The target is a bacterial nucleoside deaminase.

Target sequence: MDGIATQHQKHMATALALAEESLQAGGGPFGAVIVKNNRVIGRGNNRVTLDNDPTAHAEMVAIRRACRAMNDFQLADCIIYVNCEPCPMCLAALYWAGVTAIFFAADRNDAAAIGFADNLIYQELARSPTERRIPMHQLMRTEALHGFRLWDELEDKIPY

Starting binder sequence: MSILEKLEEKLREIFEKYGVDEDVREFFLQNELEEFKEDNYPNPTEENLEFYLSLVDDDFENLQ

Predicted starting complex, target first:
Amino acid sequence: MDGIATQHQKHMATALALAEESLQAGGGPFGAVIVKNNRVIGRGNNRVTLDNDPTAHAEMVAIRRACRAMNDFQLADCIIYVNCEPCPMCLAALYWAGVTAIFFAADRNDAAAIGFADNLIYQELARSPTERRIPMHQLMRTEALHGFRLWDELEDKIPY
Amino acid sequence: MSILEKLEEKLREIFEKYGVDEDVREFFLQNELEEFKEDNYPNPTEENLEFYLSLVDDDFENLQ
């Protein structure tokens, strides 16, 4: 096995170990590790039930820890290893973070088979906004645009 | 010795083992302590400690 494949496998093994530890702590079986230049800069396991945070998926925990470690809101040149295919929330977060690559092991069908289905979210994203189960109502658009104009006029803003 | 004190001592031993640069050791130490507390408090165990140390040792070994 060449050295590059071995390093990906080693980092995935870390994500797998984190997933198993999460079970012992009472969380879901998910683990993630974020690396830069082969150095681990953030580890996450599922903390949804432990922290009462519906967004505390392993990927989200890893992203927040990696950003804290790097003192940056972007994870450029970083790779994430996660034991299970990211759900739509985590995938979007990884795009905002700007990671270079995602390695995953189990897929979304494997997760669904044990009770972690994200199929509804994919279906909802594909629907017209007016057909979704969670109603959305637009309100006070004109007033909200004042803040966007102020942002647009700022010269020392940090764009993202 | 408390579990956090043991963790700190063992992390410093790992840094020595792998020759981690002195100027970054405190940064790594604080980051690892923070992650450990987030994962394992309020009731950390010796098993939690050994698992966490194995991950850190693997991380630095992989950089060799």

All structures and effects reported here came from computational prediction, and none was measured.

## Step 1: D39K, L55H and D59L

In the starting binder, the first reference, Asp39 formed salt bridges with target Arg47 and Arg65. Binder Leu55 rested against target Leu18, while binder Asp59 touched target Val40 and paired with Arg43. The predicted outcome was a large loss of binding, and the changes were dropped. No reliable pose emerged. Removing two acids that faced arginines, and making one of them positive, probably spoiled the charge match.

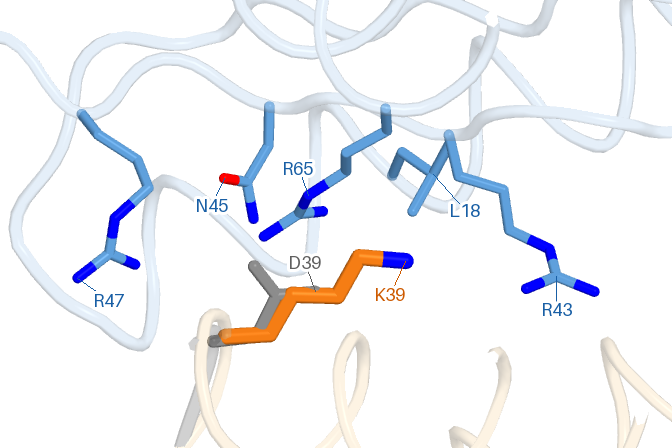
D39K overlaid on the reference pose, with the old side chain gray, the new one orange and target residues, including Arg47 and Arg65, blue. The close-ups each come from a single predicted structure, whose polar contacts are dashed; the description keeps to bonds found in a majority of the models.

## Step 2: E34K, D39A and Y52Q

Binder Glu34 only grazed target Arg68, Asp39 held its two salt bridges, and Tyr52 hydrogen-bonded to target Arg43. Incorporating these changes was predicted to reduce affinity sharply, so the reference stayed. The variant could not be placed with confidence. Alanine cannot pair with arginine and lysine would repel it, though neither effect was separated from the loss of tyrosine.

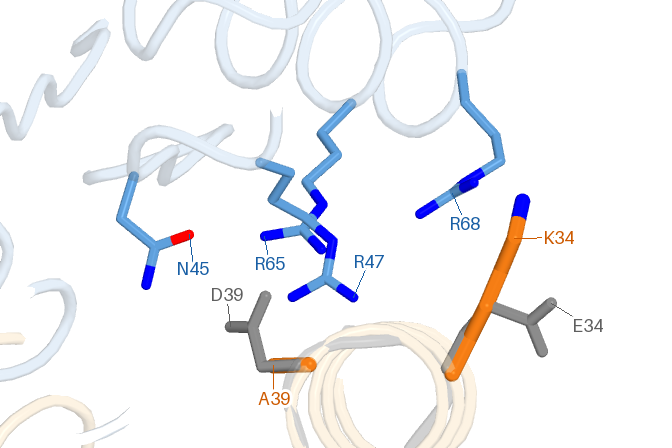
D39A and E34K overlaid on the reference pose, with target Arg47, Arg65 and Arg68.

## Step 3: E38L

Binder Glu38 formed salt bridges with target Arg65 and Arg68, plus a backbone hydrogen bond to Arg47. E38L weakened predicted binding and was set aside. Its pose was uncertain, but as a lone change it suggested that a hydrocarbon side chain was a poor substitute for a carboxylate between these arginines.

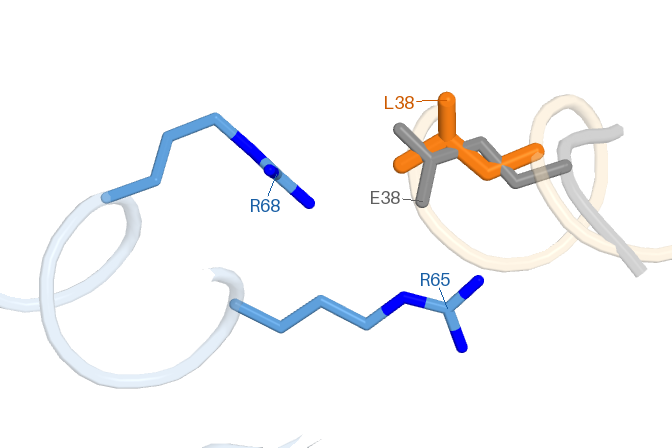
E38L with target Arg65 and Arg68.

## Step 4: D39E, L55Q and N62W

Binder Asp39 paired with target Arg47 and Arg65, and Leu55 met target Leu18. Binder Asn62 lay against target Lys10 and made a backbone hydrogen bond to Asn38. The outcome was a steep fall in computed binding, leaving the reference in place. No dependable pose was found, even though position 39 stayed acidic. Glutamate's extra length, glutamine's polarity or tryptophan's bulk could each have been responsible.

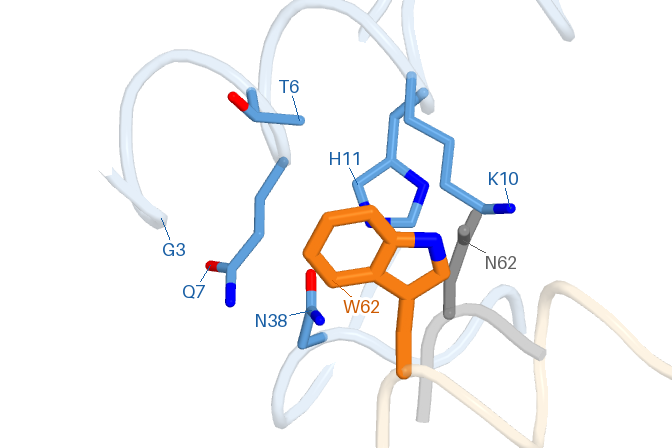
N62W with target Gln7, Lys10, His11 and Asn38.

## Step 5: E35M

Binder Glu35, in the second helix, formed a salt bridge with target Arg43 and leaned on Arg65. Incorporating E35M was predicted to boost affinity, and this design became the reference.

Met35 packed against target Gly42, Arg43 and Arg65. Binder Asn31 also gained a hydrogen bond to the backbone of target Ile41, and Glu38 now packed against target Arg65. Glycine leaves a strand's surface exposed, and arginine has a hydrocarbon stem, so a flexible nonpolar chain may have fitted here better than an acid. Binder Glu32 still supplied a charged partner for target Arg43.

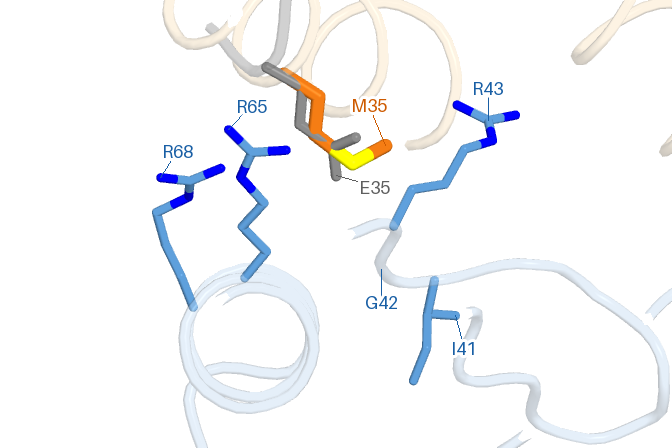
E35M with target Gly42, Arg43 and Arg65.

## Step 6: F28Y, E38D and L55K

Binder Phe28 lay on target Arg39, Glu38 paired with target Arg65 and Arg68, and Leu55 now touched both Leu18 and Arg43 of the target. Together the changes greatly weakened predicted binding and were not kept. The model gave no trustworthy pose. The first two were conservative, whereas L55K put a positive charge where leucine had met a leucine and an arginine, making it the likeliest cause.

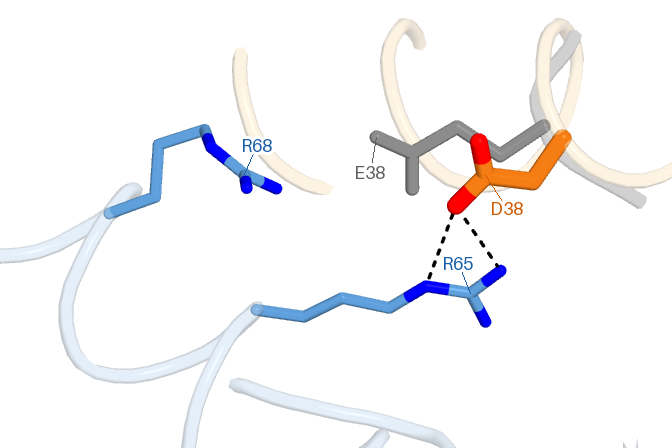
E38D with target Arg65 and Arg68.

## Step 7: V24I, M35L and V56I

Binder Val24 and Val56 just brushed target Arg39 and Arg43, respectively, while Met35 covered target Gly42, Arg43 and Arg65. The result was a large predicted loss of binding, and the reference was retained. The variant had no convincing pose, although every residue involved stayed nonpolar. Branched leucine may have fitted less well than slender methionine, or the larger isoleucines may have crowded their surroundings.

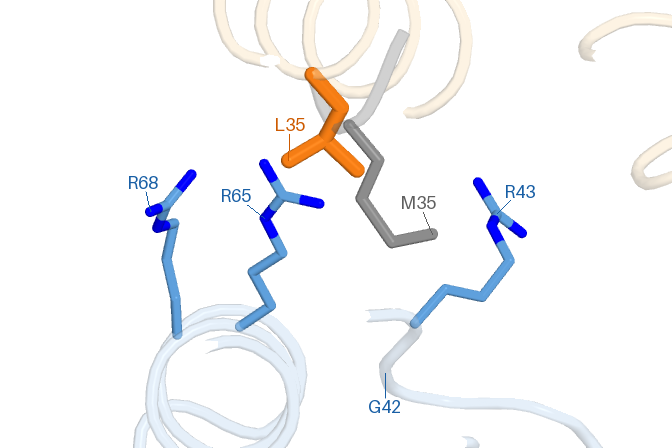
M35L with target Gly42, Arg43 and Arg65.

## Step 8: D39S

Binder Asp39 linked target Arg47 and Arg65 through salt bridges. Incorporating D39S alone was predicted to cut affinity severely, and it was discarded. No binding arrangement could be assigned with confidence. Serine is small and polar but uncharged, so the result suggested that polarity alone could not replace aspartate's pairing with both arginines.

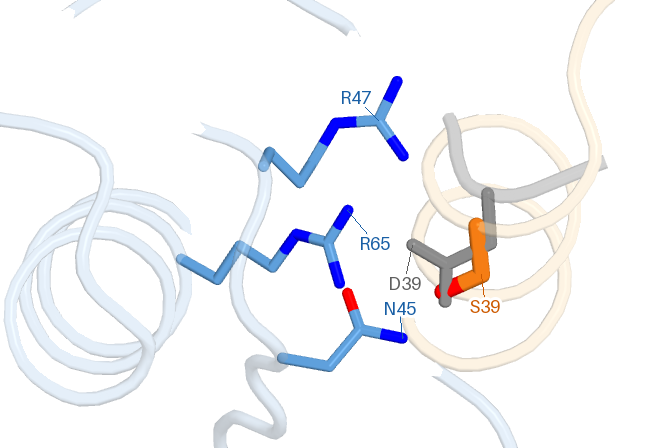
D39S overlaid on the reference pose, with target Asn45, Arg47 and Arg65.

## Step 9: E38Y

Binder Glu38 packed against target Arg65 and was salt-bridged to both it and Arg68. E38Y weakened modelled binding by a wide margin and was not carried forward. The pose was unresolved. An aromatic ring can stack on arginine, but here that apparently did not make up for the missing charge or the added bulk.

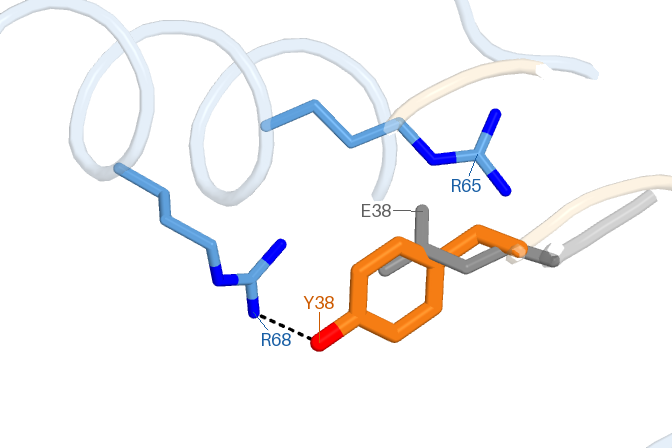
E38Y with target Arg65 and Arg68.

## Step 10: N31Y, E38K and F51N

Binder Asn31 hydrogen-bonded to the backbone of target Ile41, and Glu38 held target Arg65 and Arg68. In the third helix, binder Phe51 covered target Ala17, Leu18 and Glu21. The computed outcome was a major loss of binding, so nothing was adopted. No reliable pose remained. Replacing the backbone's partner, reversing a charge and removing a ring from a largely nonpolar patch were all plausible contributors.

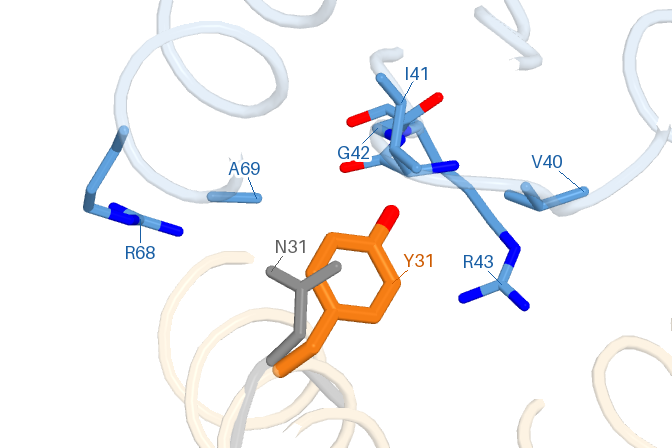
N31Y overlaid on the reference pose, with target Ile41, Gly42 and Ala69.

## Step 11: E32R, F51V and D59K

Binder Glu32 paired with target Arg43, Phe51 sat on the target helix around Leu18, and Asp59 touched target Val40. Incorporating the three changes was expected to reduce affinity greatly, and the reference stood. The complex could not be modelled confidently. Two new positive charges near target Arg43 probably met repulsion, while valine offered less packing surface than phenylalanine.

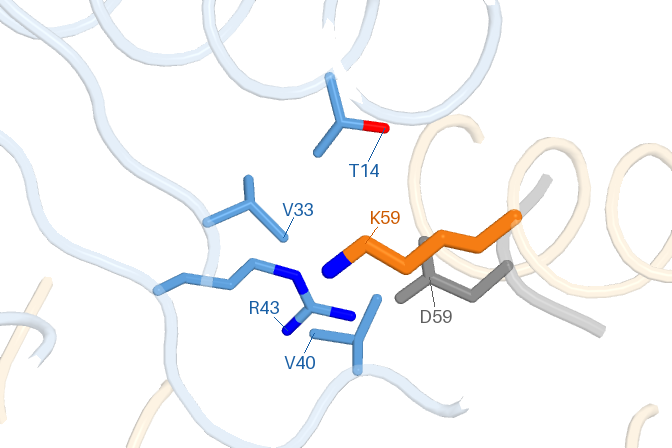
D59K overlaid on the reference pose, with target Val40 and Arg43.

## Step 12: F28L, N31E and N62D

Binder Phe28 rested on target Arg39, and Asn31 bonded to the backbone of target Ile41. Binder Asn62 touched target Lys10 and now made a backbone hydrogen bond to Gln7. The set strongly weakened predicted binding and was dropped. Without a credible pose the cause stayed open, but adding acids was evidently no general recipe for this basic surface. Unlike asparagine, their charged side chains cannot donate hydrogen bonds.

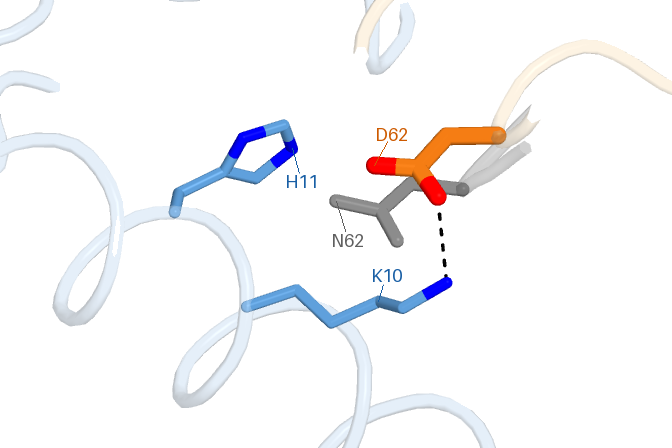
N62D with target Lys10 and His11.

## Step 13: L63T

Binder Leu63, near the end of the chain, packed against target Asn38 and Arg39. The outcome of L63T was no real change in predicted binding, so the reference kept leucine. Thr63 still touched target Arg39 but no longer packed against Asn38, suggesting that a large nonpolar side chain added little at this edge.

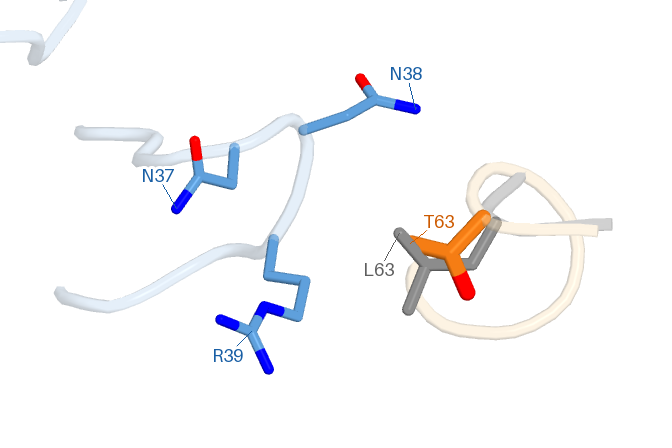
L63T with target Asn38 and Arg39.

## Step 14: E38R, N48G and Y52E

Binder Glu38 paired with target Arg65 and Arg68, Asn48 lightly touched target Glu21, and Tyr52 hydrogen-bonded to target Arg43. Incorporating these changes was predicted to lower affinity drastically, and they were left behind. No firm pose was obtained. An arginine facing two others was a likely liability, although glycine could also have loosened the binder's third helix, and tyrosine's contribution was removed too.

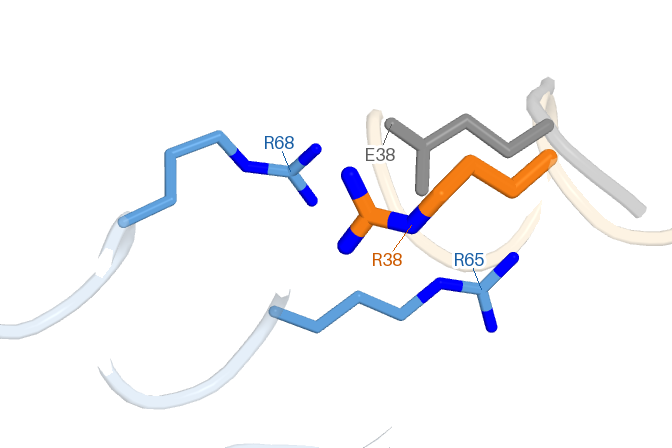
E38R overlaid on the reference pose, with target Arg65 and Arg68.

## Step 15: V24A, F27Y and E38V

Binder Val24 skimmed target Arg39, Phe27 packed against target Ala69, and Glu38 held its two salt bridges. The combination substantially weakened computed binding, and the reference carried on. The variant's placement was uncertain. Losing the acid at position 38 fitted the earlier leucine and tyrosine results, though the other two changes may have contributed.

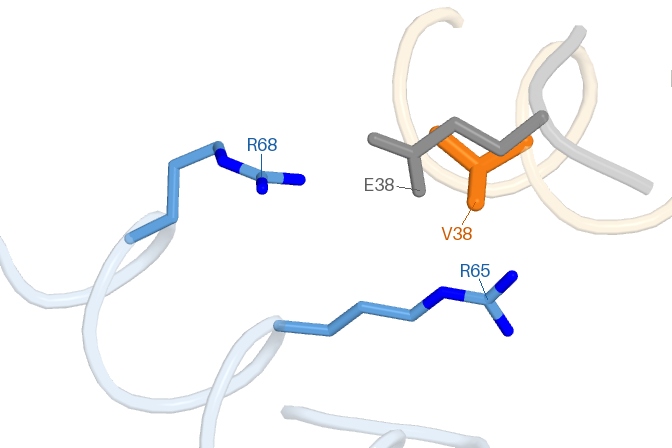
E38V with target Arg65 and Arg68.

## Step 16: F28Y, E38D and L63A

Binder Phe28 contacted target Arg39, Glu38 paired with target Arg65 and Arg68, and Leu63 lay against target Asn38 and Arg39. The predicted outcome was a gain in binding, and all three changes entered the reference.

Tyr28 stayed on target Arg39, and Asp38 preserved both salt bridges and the packing, while Ala63 made only slight contact. Binder Phe60 gained packing against target Arg39. Binder Asp59 lost its salt bridge to target Arg43 but gained a hydrogen bond to the backbone of Val40. This face may have settled differently against the target strand, though no single change could be credited. Since F28Y and E38D also appeared in step 6, the comparison pointed to L55K as the problem there, unless L63A was compensating here.

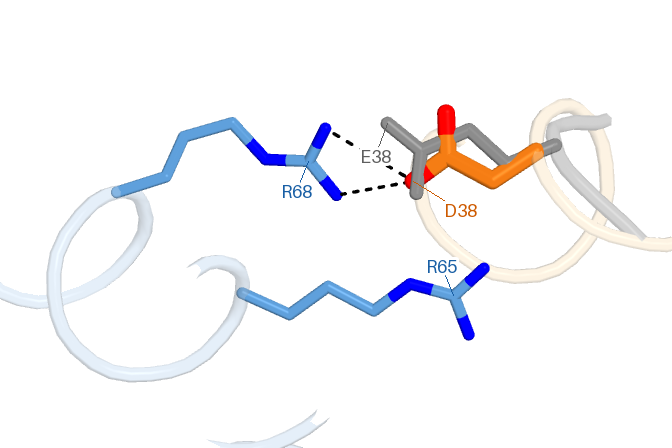
E38D with target Arg65 and Arg68.

## Step 17: S2T, L11V and F60T

Binder Ser2 and Leu11 had no lasting contact with the target, while Phe60 packed against target Arg39. Incorporating these changes was predicted to raise affinity, making this design the reference. Thr60 hydrogen-bonded to target Arg39, so a small hydroxyl-bearing side chain may have suited that spot better than a ring. Thr2 and Val11 remained off the interface, but indirect effects on the binder's fold could not be excluded.

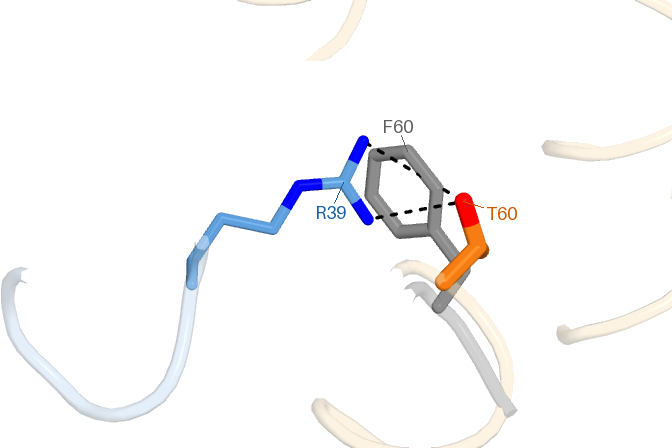
F60T with target Arg39.

## Step 18: D23G, D39S and E47K

Binder Asp23 and Glu47 made no consistent target contact, whereas Asp39 still paired with target Arg47 and Arg65. The changes markedly weakened predicted binding and were not retained.

Ser39 made only a backbone hydrogen bond to target Arg47, and Gly23 and Lys47 stayed out of contact. Binder Asp38 gained backbone hydrogen bonds to target Arg47 and Arg65, and binder Asn40 reached target Ala25, but Phe51 lost its contact with target Leu18. As step 8 suggested, the missing salt bridges probably mattered, and the new contacts did not appear to compensate.

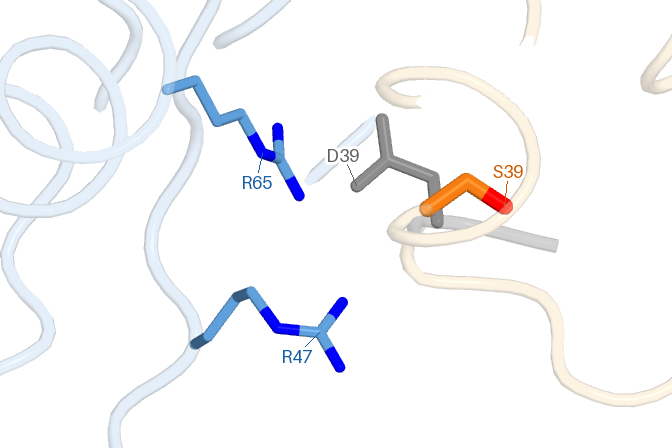
D39S with target Arg47 and Arg65.

## Step 19: E32I, V56I and D59E

Binder Glu32 formed a salt bridge with target Arg43, Val56 grazed the same arginine, and Asp59 packed against target Val40. The outcome was a large drop in predicted binding, and the reference was unchanged. No secure pose was found. Removing the remaining salt bridge to target Arg43 was a plausible cause, but V56I also featured in the step 7 loss, and the longer Glu59 may have fitted poorly.

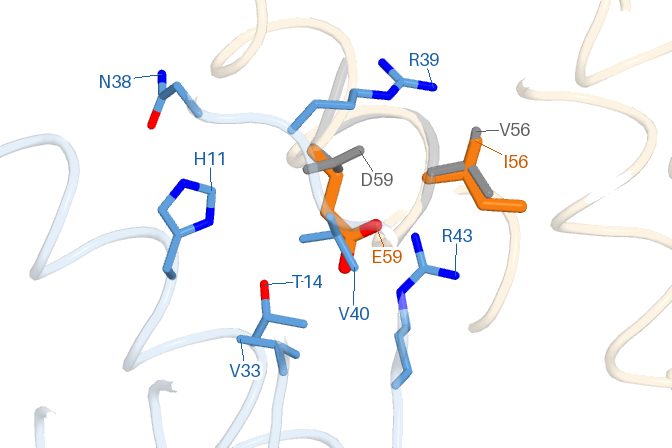
D59E and V56I overlaid on the reference pose, with target Val40 and Arg43.

## The resulting design

The best design overall came from step 17 and carried S2T, L11V, F28Y, E35M, E38D, F60T and L63A. It was predicted to bind far better than the starting binder, with a confidently modelled interface.

Final binder sequence: MTILEKLEEKVREIFEKYGVDEDVREFYLQNELEMFKDDNYPNPTEENLEFYLSLVDDDTENAQ

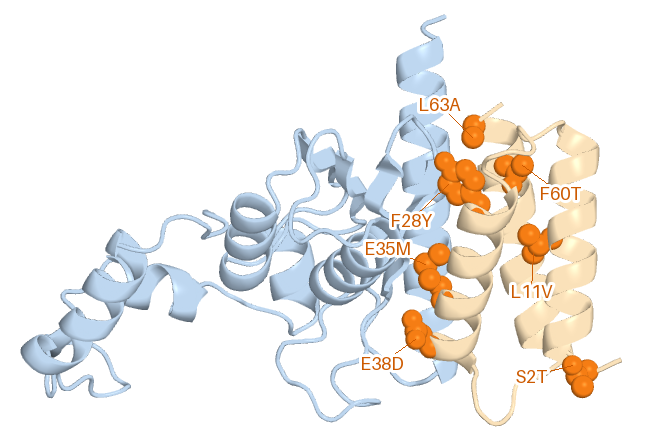
The whole final complex, with the target pale blue, the binder pale orange and side chains that differ from the start as orange spheres.

## What the target wanted from a binder

The predictions favored acids at binder positions 38 and 39, facing target Arg47, Arg65 and Arg68. Either aspartate or glutamate served at 38, while only aspartate was supported at 39. At 35 they favored methionine, lying across target Gly42 and the neighboring arginines. These three positions had the clearest evidence, because changes there were tested alone.

The other preferences were less certain. On the binder's second helix, the favored design had Phe27 against target Ala69, an aromatic ring at 28 against Arg39, Asn31 bonding to the Ile41 backbone and Glu32 pairing with Arg43. On its third helix, Phe51 covered the target patch around Leu18, Tyr52 and Leu55 met Arg43, Asp59 touched Val40, and Thr60 hydrogen-bonded to Arg39. Binder Asn62 reached target Gln7, Lys10, His11 and Asn38, while position 63 tolerated small residues.

The predictions argued against neutralizing binder positions 38 or 39 and, from combined changes only, against placing lysine or arginine opposite the target's arginines or replacing Phe51 or Leu55 with smaller or polar residues. They favored negative charge where it paired directly with arginines, with close nonpolar packing and hydrogen bonds around it.